Researcher: The target is the flagellar assembly factor FliW from Planctomycetota: MEAESHLLTIASTRFGELQLEEDDLLYFPDGLLGLESCQRWILLIDWDHAACGWLQSATVPEIALAVVSPRRFVPDYQIRTTPAELQSLQLENLTEAQVLVIVGKNSCGQTLNLKAPLILNPTHRLGRQIIAKGDLPVRYVLPLSPTQLLKLAS

The starting nanobody, numbered sequentially along its chain, is: QVQLQESGGGLVQAGGSLRLSCAASGSFISLIRMGWYRQAPGKEREFVATISSSGSTKYADSVKGRFTISRDNAKNTVYLQMNSLKPEDTAVYYCAVINGLRPGRGEKLHYWGQGTQVTVSS

Modelled complex:
Amino acid sequence: MEAESHLLTIASTRFGELQLEEDDLLYFPDGLLGLESCQRWILLIDWDHAACGWLQSATVPEIALAVVSPRRFVPDYQIRTTPAELQSLQLENLTEAQVLVIVGKNSCGQTLNLKAPLILNPTHRLGRQIIAKGDLPVRYVLPLSPTQLLKLAS
Amino acid sequence: QVQLQESGGGLVQAGGSLRLSCAASGSFISLIRMGWYRQAPGKEREFVATISSSGSTKYADSVKGRFTISRDNAKNTVYLQMNSLKPEDTAVYYCAVINGLRPGRGEKLHYWGQGTQVTVSS
């Protein structure tokens, strides 16, 4: 007999109350850099701008991070993971992983943190932020905000 | 924009089977809960089935044991296998994304595809 899904209500200062299934949560055992105590997150997709999503803390309503898939903006973007990182994510191979980067902002516009990507296992709902090896920028400047980029992709 | 394309609908006799497919485009689809809803003429859209990124499923009581939802994350595709179809299953079937947002409003939305017609004759 399958147990029924458990509905959760998540408070978000940006998005209001969100009703979610418990198994929609993503678990980051080490949190994120600078947010190590925030281990439970939900990914929300912006349907008008499919390159963008929001990673909302399930426990701290004020914390929501804009994220994108980096290859939509940097087609040659590549990272390598260590064996330990793959094991901690319960990944059998990297083709099952999803890679996101956090969108920031500076005086030049919106930026992508290509140096510290998020690596996610969608099957086990696990995530880890790593510091990628190599010369990758922390603030890769975009020409426009992620919510405006759909018209500029060609 | 995320695009949802449903396919596999059609006319089938009672007791028959159909398999619906929903191809989704987008970078995050494998991380998001997907589902199926349906709407018969003159009725409100109703829940049919949902599946999480981990494969956990939930069904409406009216379809339990007859319908099976599944997903293939490598193809960003969600399926609905419908067996032992009845005339009351006749409806437009919509693929859905459950955790969408409307920009600037913060509302959680179900985003829908265009739908595919399923007609079950007696």

Modeller: All structures and binding outcomes here are computed predictions, not experimental measurements.

Researcher: What does p.Ser53Ala do in the binder's CDR2?

Modeller: Predicted affinity stays about level, so the starting design stands. Ser53 touches the target's Pro122 and hydrogen-bonds to its backbone, whereas alanine rests against the target's Arg125. That hydrogen bond appears dispensable.

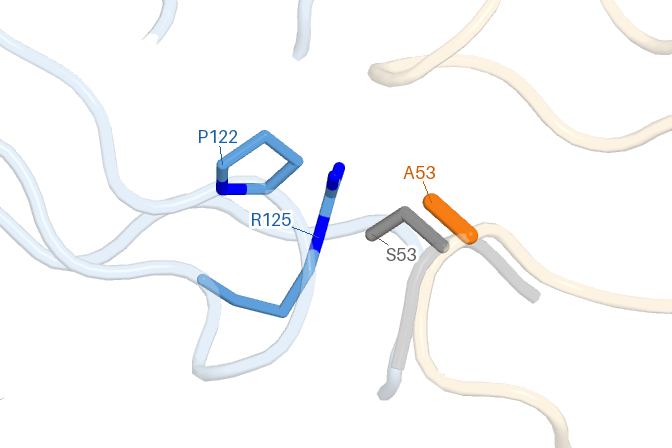
The p.Ser53Ala edit near Pro122 and Arg125, with the old side chain gray, the new one orange and target residues blue. Dashes in these pictures mark polar contacts in a single prediction; the text follows the consensus of the predictions, so the two can differ.

Researcher: And p.Ile32Val/p.Ser54Arg/p.Gly100Phe, spanning all three CDRs?

Modeller: This candidate performs much like the start in silico and is set aside. Arg54 forms a salt bridge with the target's Asp23, and Phe100 a backbone hydrogen bond with its Ile45. However, the shorter Val32 largely loses isoleucine's contact with target Leu43 and Ile45. Gains and losses may cancel.

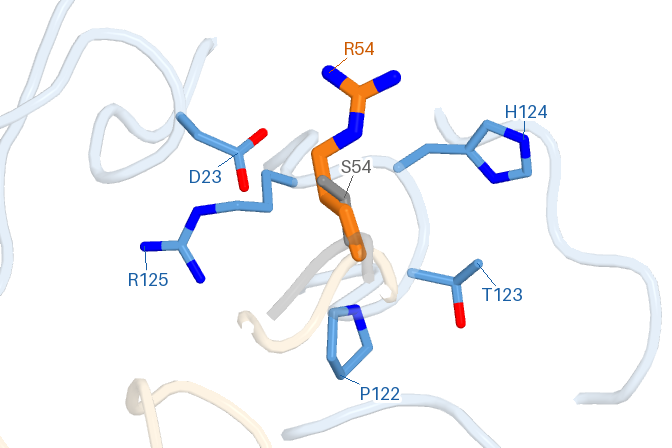
The p.Ser54Arg edit near target Asp23, Thr123 and Arg125.

Researcher: What about p.Gly106Asp in CDR3?

Modeller: It is expected to make little difference and is not kept. Glycine only grazes the target's Arg14, Phe15 and Leu18, and aspartate finds no lasting partner.

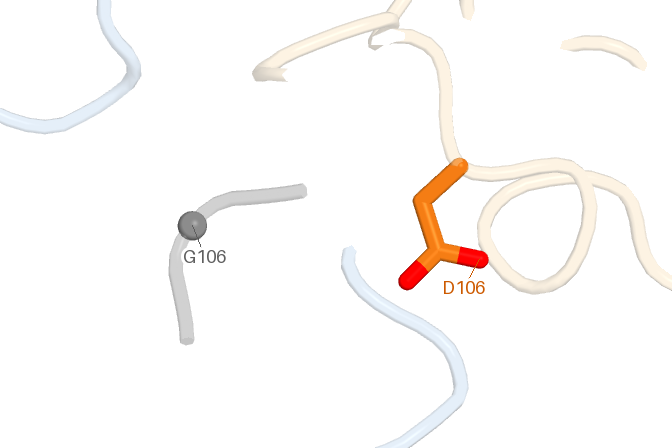
The p.Gly106Asp edit, old binder overlaid on the new pose, with no target residue close enough to draw.

Researcher: How does p.Leu31Ile/p.Ser53Ala/p.Tyr111Trp fare?

Modeller: Predicted binding is essentially unchanged, so the start remains the best design so far. In CDR1, Ile31 keeps leucine's contacts with target Leu43, Gln98, Leu120 and Pro122, adding a backbone hydrogen bond to Arg125. In CDR3, Trp111 lies against target Trp47 as tyrosine does. Both swaps preserve the side chain's character, and Ala53 behaves as before.

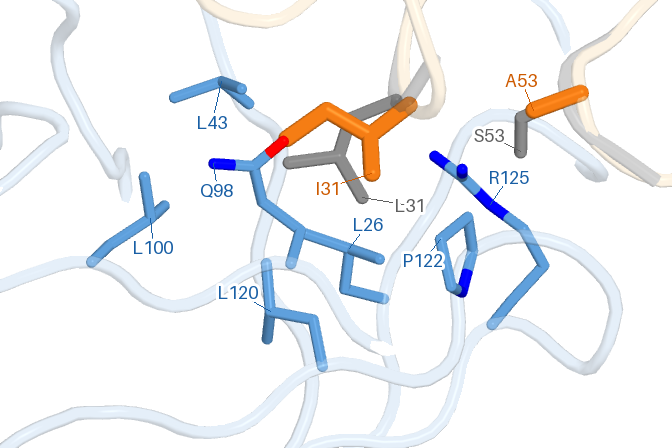
The p.Leu31Ile/p.Ser53Ala edits near target Leu43, Leu120, Pro122 and Arg125.

Researcher: What happens with p.Ser53Phe/p.Leu101Gly?

Modeller: The pair is predicted to strengthen binding and becomes the best design so far. Phe53 reaches beyond serine's partner, target Pro122, to Asp24, Leu26 and Arg125, plausibly covering nonpolar surface that a small residue leaves open. In CDR3, Gly101 gives up leucine's contacts with target Phe15, Leu44 and Trp54, but keeps the backbone hydrogen bond to Ile45 and adds one to Trp47. Either edit could be responsible.

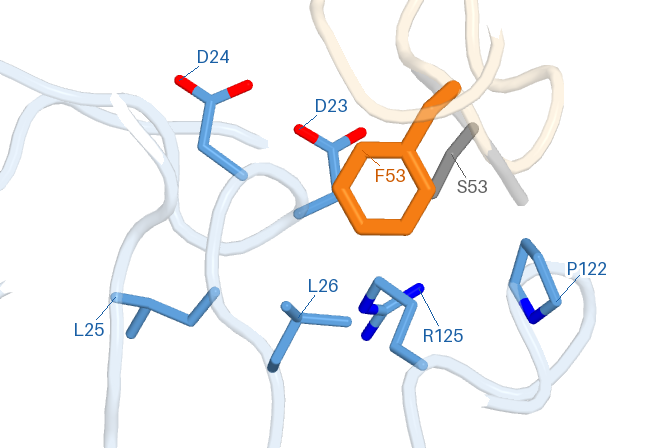
The p.Ser53Phe edit among target Asp24, Leu26, Pro122 and Arg125.

Researcher: From there, what about p.Phe53Tyr/p.Ser54Tyr?

Modeller: Predicted affinity falls, so Phe53 and Ser54 stay. Of phenylalanine's target partners, Tyr53 retains only Pro122. Tyr54 loses serine's contact with target Arg125 and merely brushes Pro122 and Thr123. The added hydroxyl at 53 may fit poorly, or the neighbouring rings may crowd each other.

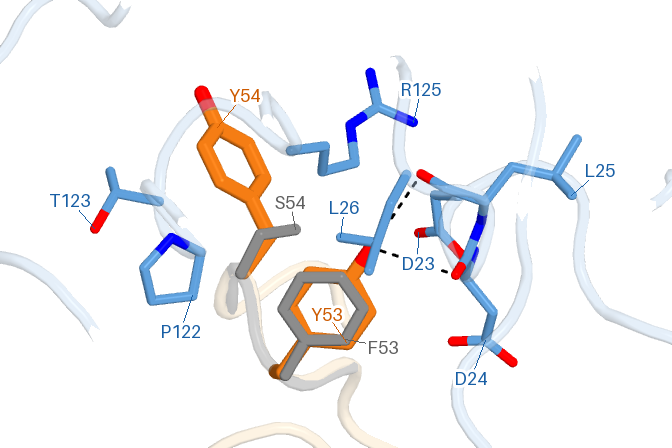
The p.Phe53Tyr/p.Ser54Tyr edits near target Leu26, Pro122, Thr123 and Arg125.

Researcher: And p.Lys58Phe/p.Gly100Ile/p.Gly104Pro?

Modeller: This candidate underperforms in silico and is dropped. Ile100 gains nonpolar contacts with target Leu18 and Leu44. But Phe58 in CDR2 cannot keep lysine's salt bridge to target Glu21, and Pro104 loses glycine's backbone hydrogen bond to target Arg14. Neither finds a steady replacement, and those losses may outweigh the gain.

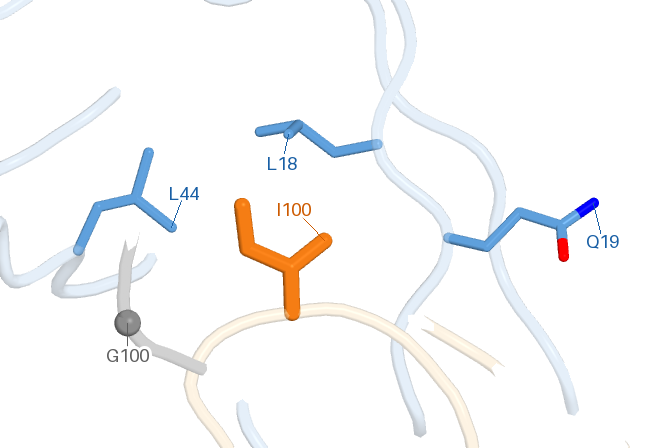
The p.Gly100Ile edit near target Leu18, Gln19 and Leu44, old binder overlaid on the new pose.

Researcher: What does p.Ser30Asn/p.Ile98Pro/p.Gly100Ile do?

Modeller: It is expected to help, and all three edits are carried forward. The binder shifts, and Ile100 contacts target Phe15, Leu44 and Ile45, with a backbone hydrogen bond to Ile45, which glycine hardly reaches. The backbone of Pro98 hydrogen-bonds to target Trp47, whereas Ile98 has no stable contact. In CDR1, Asn30 touches target Gln98 without serine's hydrogen bond. Better nonpolar packing and a stiffer CDR3 are plausible reasons, but the contributions cannot be separated.

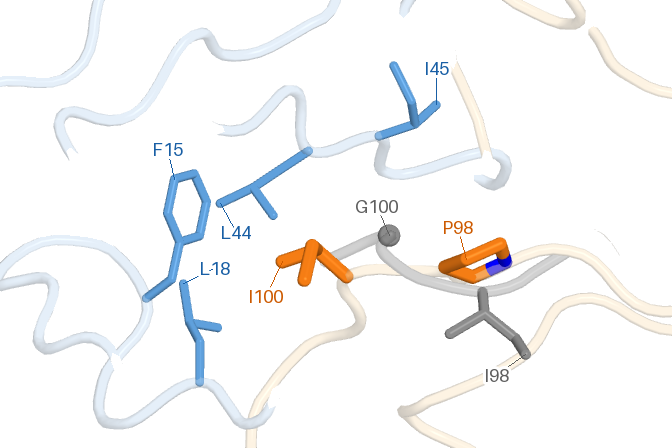
The p.Gly100Ile/p.Ile98Pro edits near target Phe15, Leu18, Leu44 and Ile45.

Researcher: What about p.Gly104Pro alone on that design?

Modeller: Predicted affinity rises, making this the best design so far. Gly104 has no steady partner in this background, while proline's ring settles against target Phe15. The pose moves again: binder Ile100 reaches target Leu18 and forms a backbone hydrogen bond with Gln19, and binder Arg33 gains a salt bridge to Glu21. The hydrogen bonds from binder Pro98 and Asn99 to target Trp47 disappear.

The gain belongs to this edit, perhaps because proline restricts the loop to a useful shape. It also appears in an earlier candidate that underperforms, so context seems to matter.

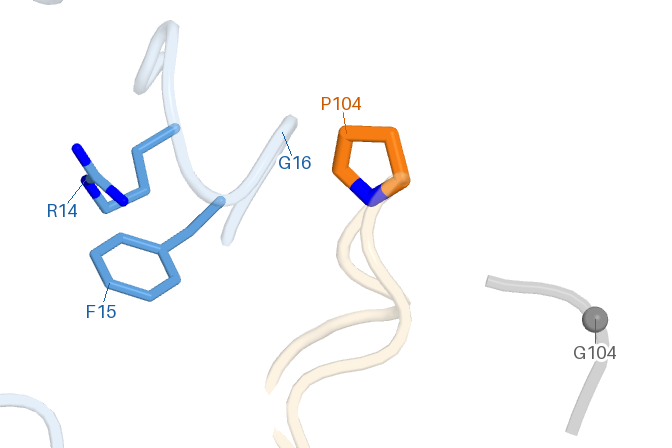
The p.Gly104Pro edit beside target Arg14, Phe15 and Gly16, old binder overlaid on the new pose.

Researcher: How does p.Ser54Asn/p.Ile100Arg/p.Leu109Ile compare?

Modeller: It is predicted to weaken binding and is discarded. Asn54 keeps serine's contacts, and Ile109 loses only glancing ones in CDR3. Arg100 leaves target Leu18 and Gln19, with its backbone bonding to Ile45 and Asp46 instead. As the pose shifts, binder Pro104 loses target Phe15, and binder Arg33 its salt bridge to Glu21. A charged side chain may suit this leucine-rich surface less well than isoleucine.

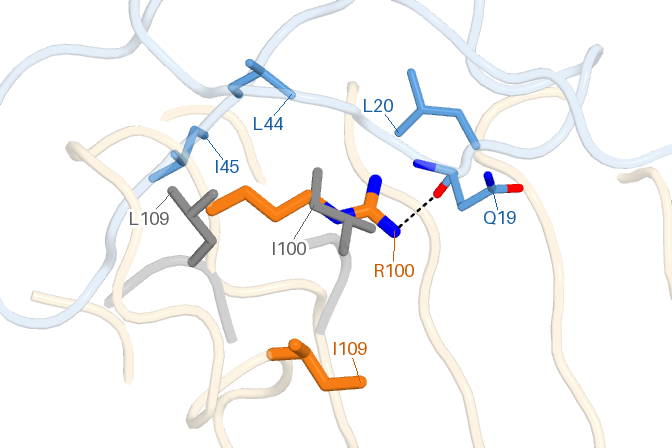
The p.Ile100Arg/p.Leu109Ile edits with target Gln19, Leu20, Leu44 and Ile45, old binder overlaid on the new pose.

Researcher: And p.Phe28Tyr/p.Ile29Leu in CDR1?

Modeller: The pair comes out about even in silico and is not adopted. Phe28 occupies a largely nonpolar target pocket that includes Leu43, Ile45, Val67, Val68 and Leu100. Tyrosine stays there, losing Leu43 and Val67 among others but hydrogen-bonding to the backbone of Ala51 and Ser69. Leu29 meets target Trp47 more fully than isoleucine does. The new contacts may simply offset the lost ones.

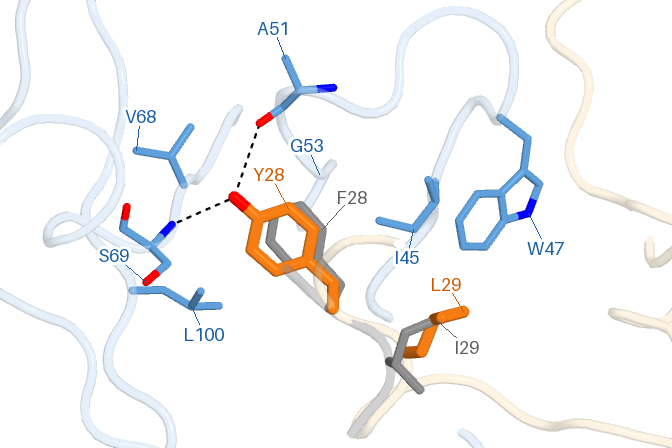
The p.Phe28Tyr/p.Ile29Leu edits near target Ile45, Trp47, Ala51 and Ser69.

Researcher: What is the effect of p.Ser56His/p.Lys58Tyr in CDR2?

Modeller: These edits are expected to hurt and are left out. His56 preserves serine's hydrogen bond to target Asp23, but Tyr58 exchanges the salt bridge with target Glu21 for contact with Ser5. The binder shifts, and its Arg33 also loses its bridge to Glu21. Leaving that glutamate without positive partners is a likely cost.

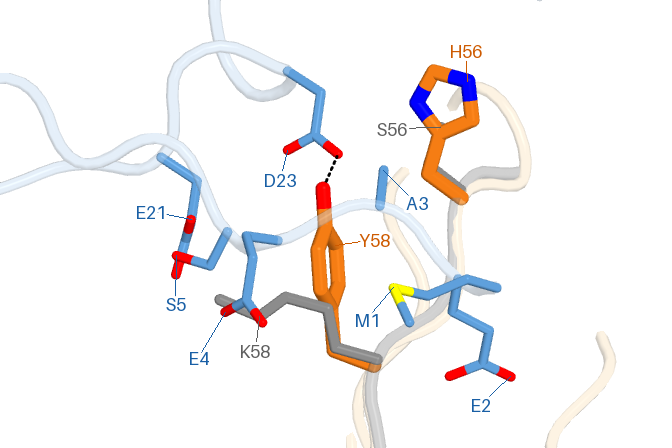
The p.Ser56His/p.Lys58Tyr edits near target Ser5, Glu21 and Asp23.

Researcher: What about p.Ser54Glu/p.Ser56Lys?

Modeller: Predicted affinity falls sharply, so both serines stay. Glu54 turns serine's contact with target Arg125 into a salt bridge, and Lys56 replaces the hydrogen bond to target Asp23 with another. These pairings look favorable and do not explain the drop. Stripping water from charged groups may cost more than the bridges return.

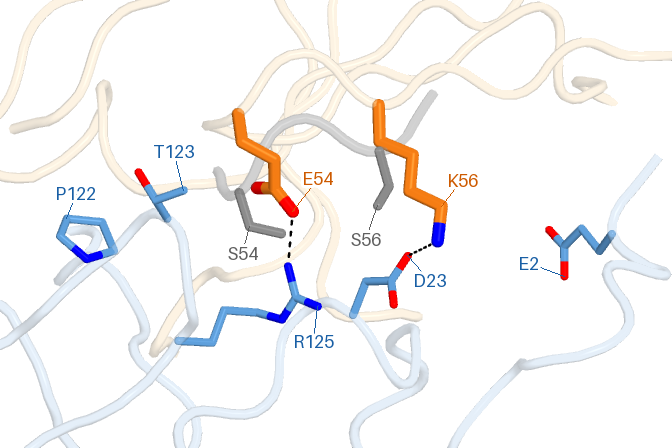
The p.Ser54Glu/p.Ser56Lys edits near target Asp23 and Arg125.

Researcher: And p.Phe28Pro/p.Lys58Gln/p.Leu109Ile?

Modeller: This candidate underperforms badly in silico and goes no further. Pro28 forms a backbone hydrogen bond with target Ser69, but of phenylalanine's pocket it retains only Ala51 and Cys52. Gln58 cannot form the salt bridge to target Glu21, and Ile109 has no steady contact. In the shifted pose, binder Ile100 also leaves target Leu18, Gln19 and Leu20. The vacated pocket is a probable cause, though the edits are not isolated.

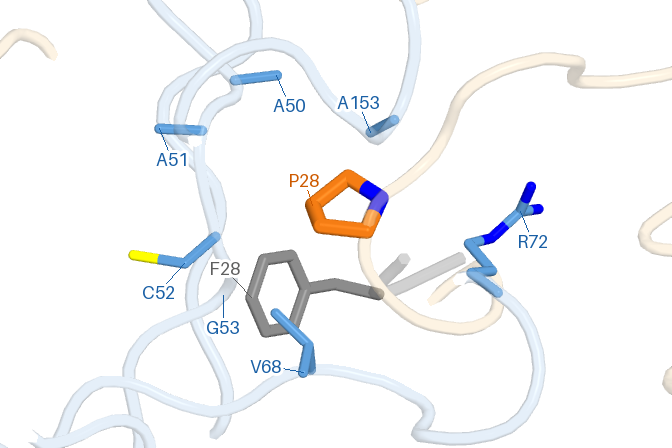
The p.Phe28Pro edit near target Ala51, Cys52 and Val68, old binder overlaid on the new pose.

Researcher: How does p.Ser56Thr/p.Thr57Asn/p.Gly101Asp fare?

Modeller: It is predicted to weaken binding and is not kept. Thr56 loses the hydrogen bond to target Asp23, and Asn57 only skims target Met1. Asp101 finds no partner, whereas glycine lies lightly against target Glu17 and Leu18. Repulsion from Glu17 might contribute. The pose shifts, and binder Ile100 loses its hold on target Leu18 and Gln19.

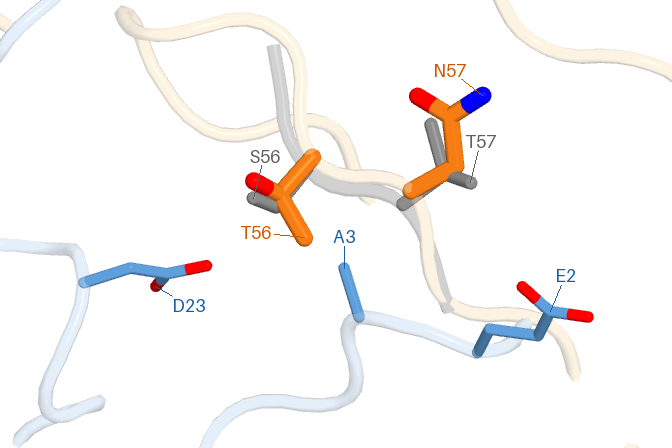
The p.Ser56Thr/p.Thr57Asn edits near target Glu2, Ala3 and Asp23.

Researcher: Which design is best overall?

Modeller: The one carrying p.Ser30Asn/p.Ser53Phe/p.Ile98Pro/p.Gly100Ile/p.Leu101Gly/p.Gly104Pro. It far outperforms the start in silico, and its interface is confidently predicted.

Its sequence is: QVQLQESGGGLVQAGGSLRLSCAASGSFINLIRMGWYRQAPGKEREFVATISFSGSTKYADSVKGRFTISRDNAKNTVYLQMNSLKPEDTAVYYCAVPNIGRPPRGEKLHYWGQGTQVTVSS

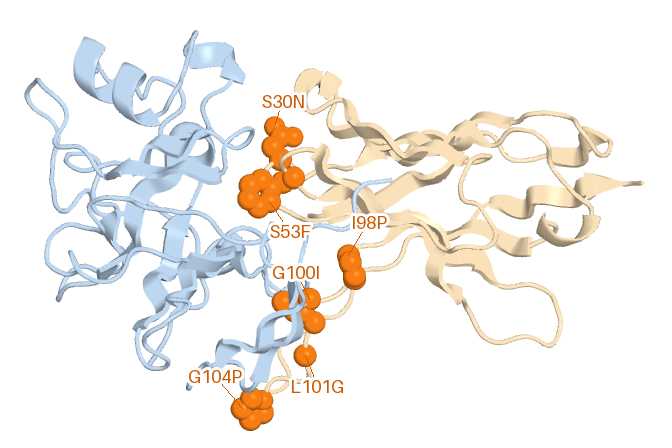
The final complex, with the target pale blue, the binder pale orange and side chains that differ from the start as orange spheres.

Researcher: What does this target want from a binder?

Modeller: The predictions favor nonpolar side chains on its nonpolar patches: an aromatic ring at binder position 28 in the pocket by target Ile45 and Val68, leucine or isoleucine at 31 by Leu120, and phenylalanine at 53 by Leu26 and Pro122. In CDR3 they favor isoleucine at 100 against target Leu18 and Leu20, proline at 104 against Phe15, and an aromatic at 111 against Trp47, with Pro98 and Gly101 possibly shaping the loop.

For the target's acidic Glu21, Asp23 and Asp24, they favor keeping binder Arg33 and Lys58, with small polar serines at 54 and 56. They disfavor removing the aromatic ring at 28, replacing Lys58, introducing charge at 100 or 101, and combining Tyr53 with Tyr54 or Glu54 with Lys56. These warnings all come from combined edits, so the blame on any single position remains an inference.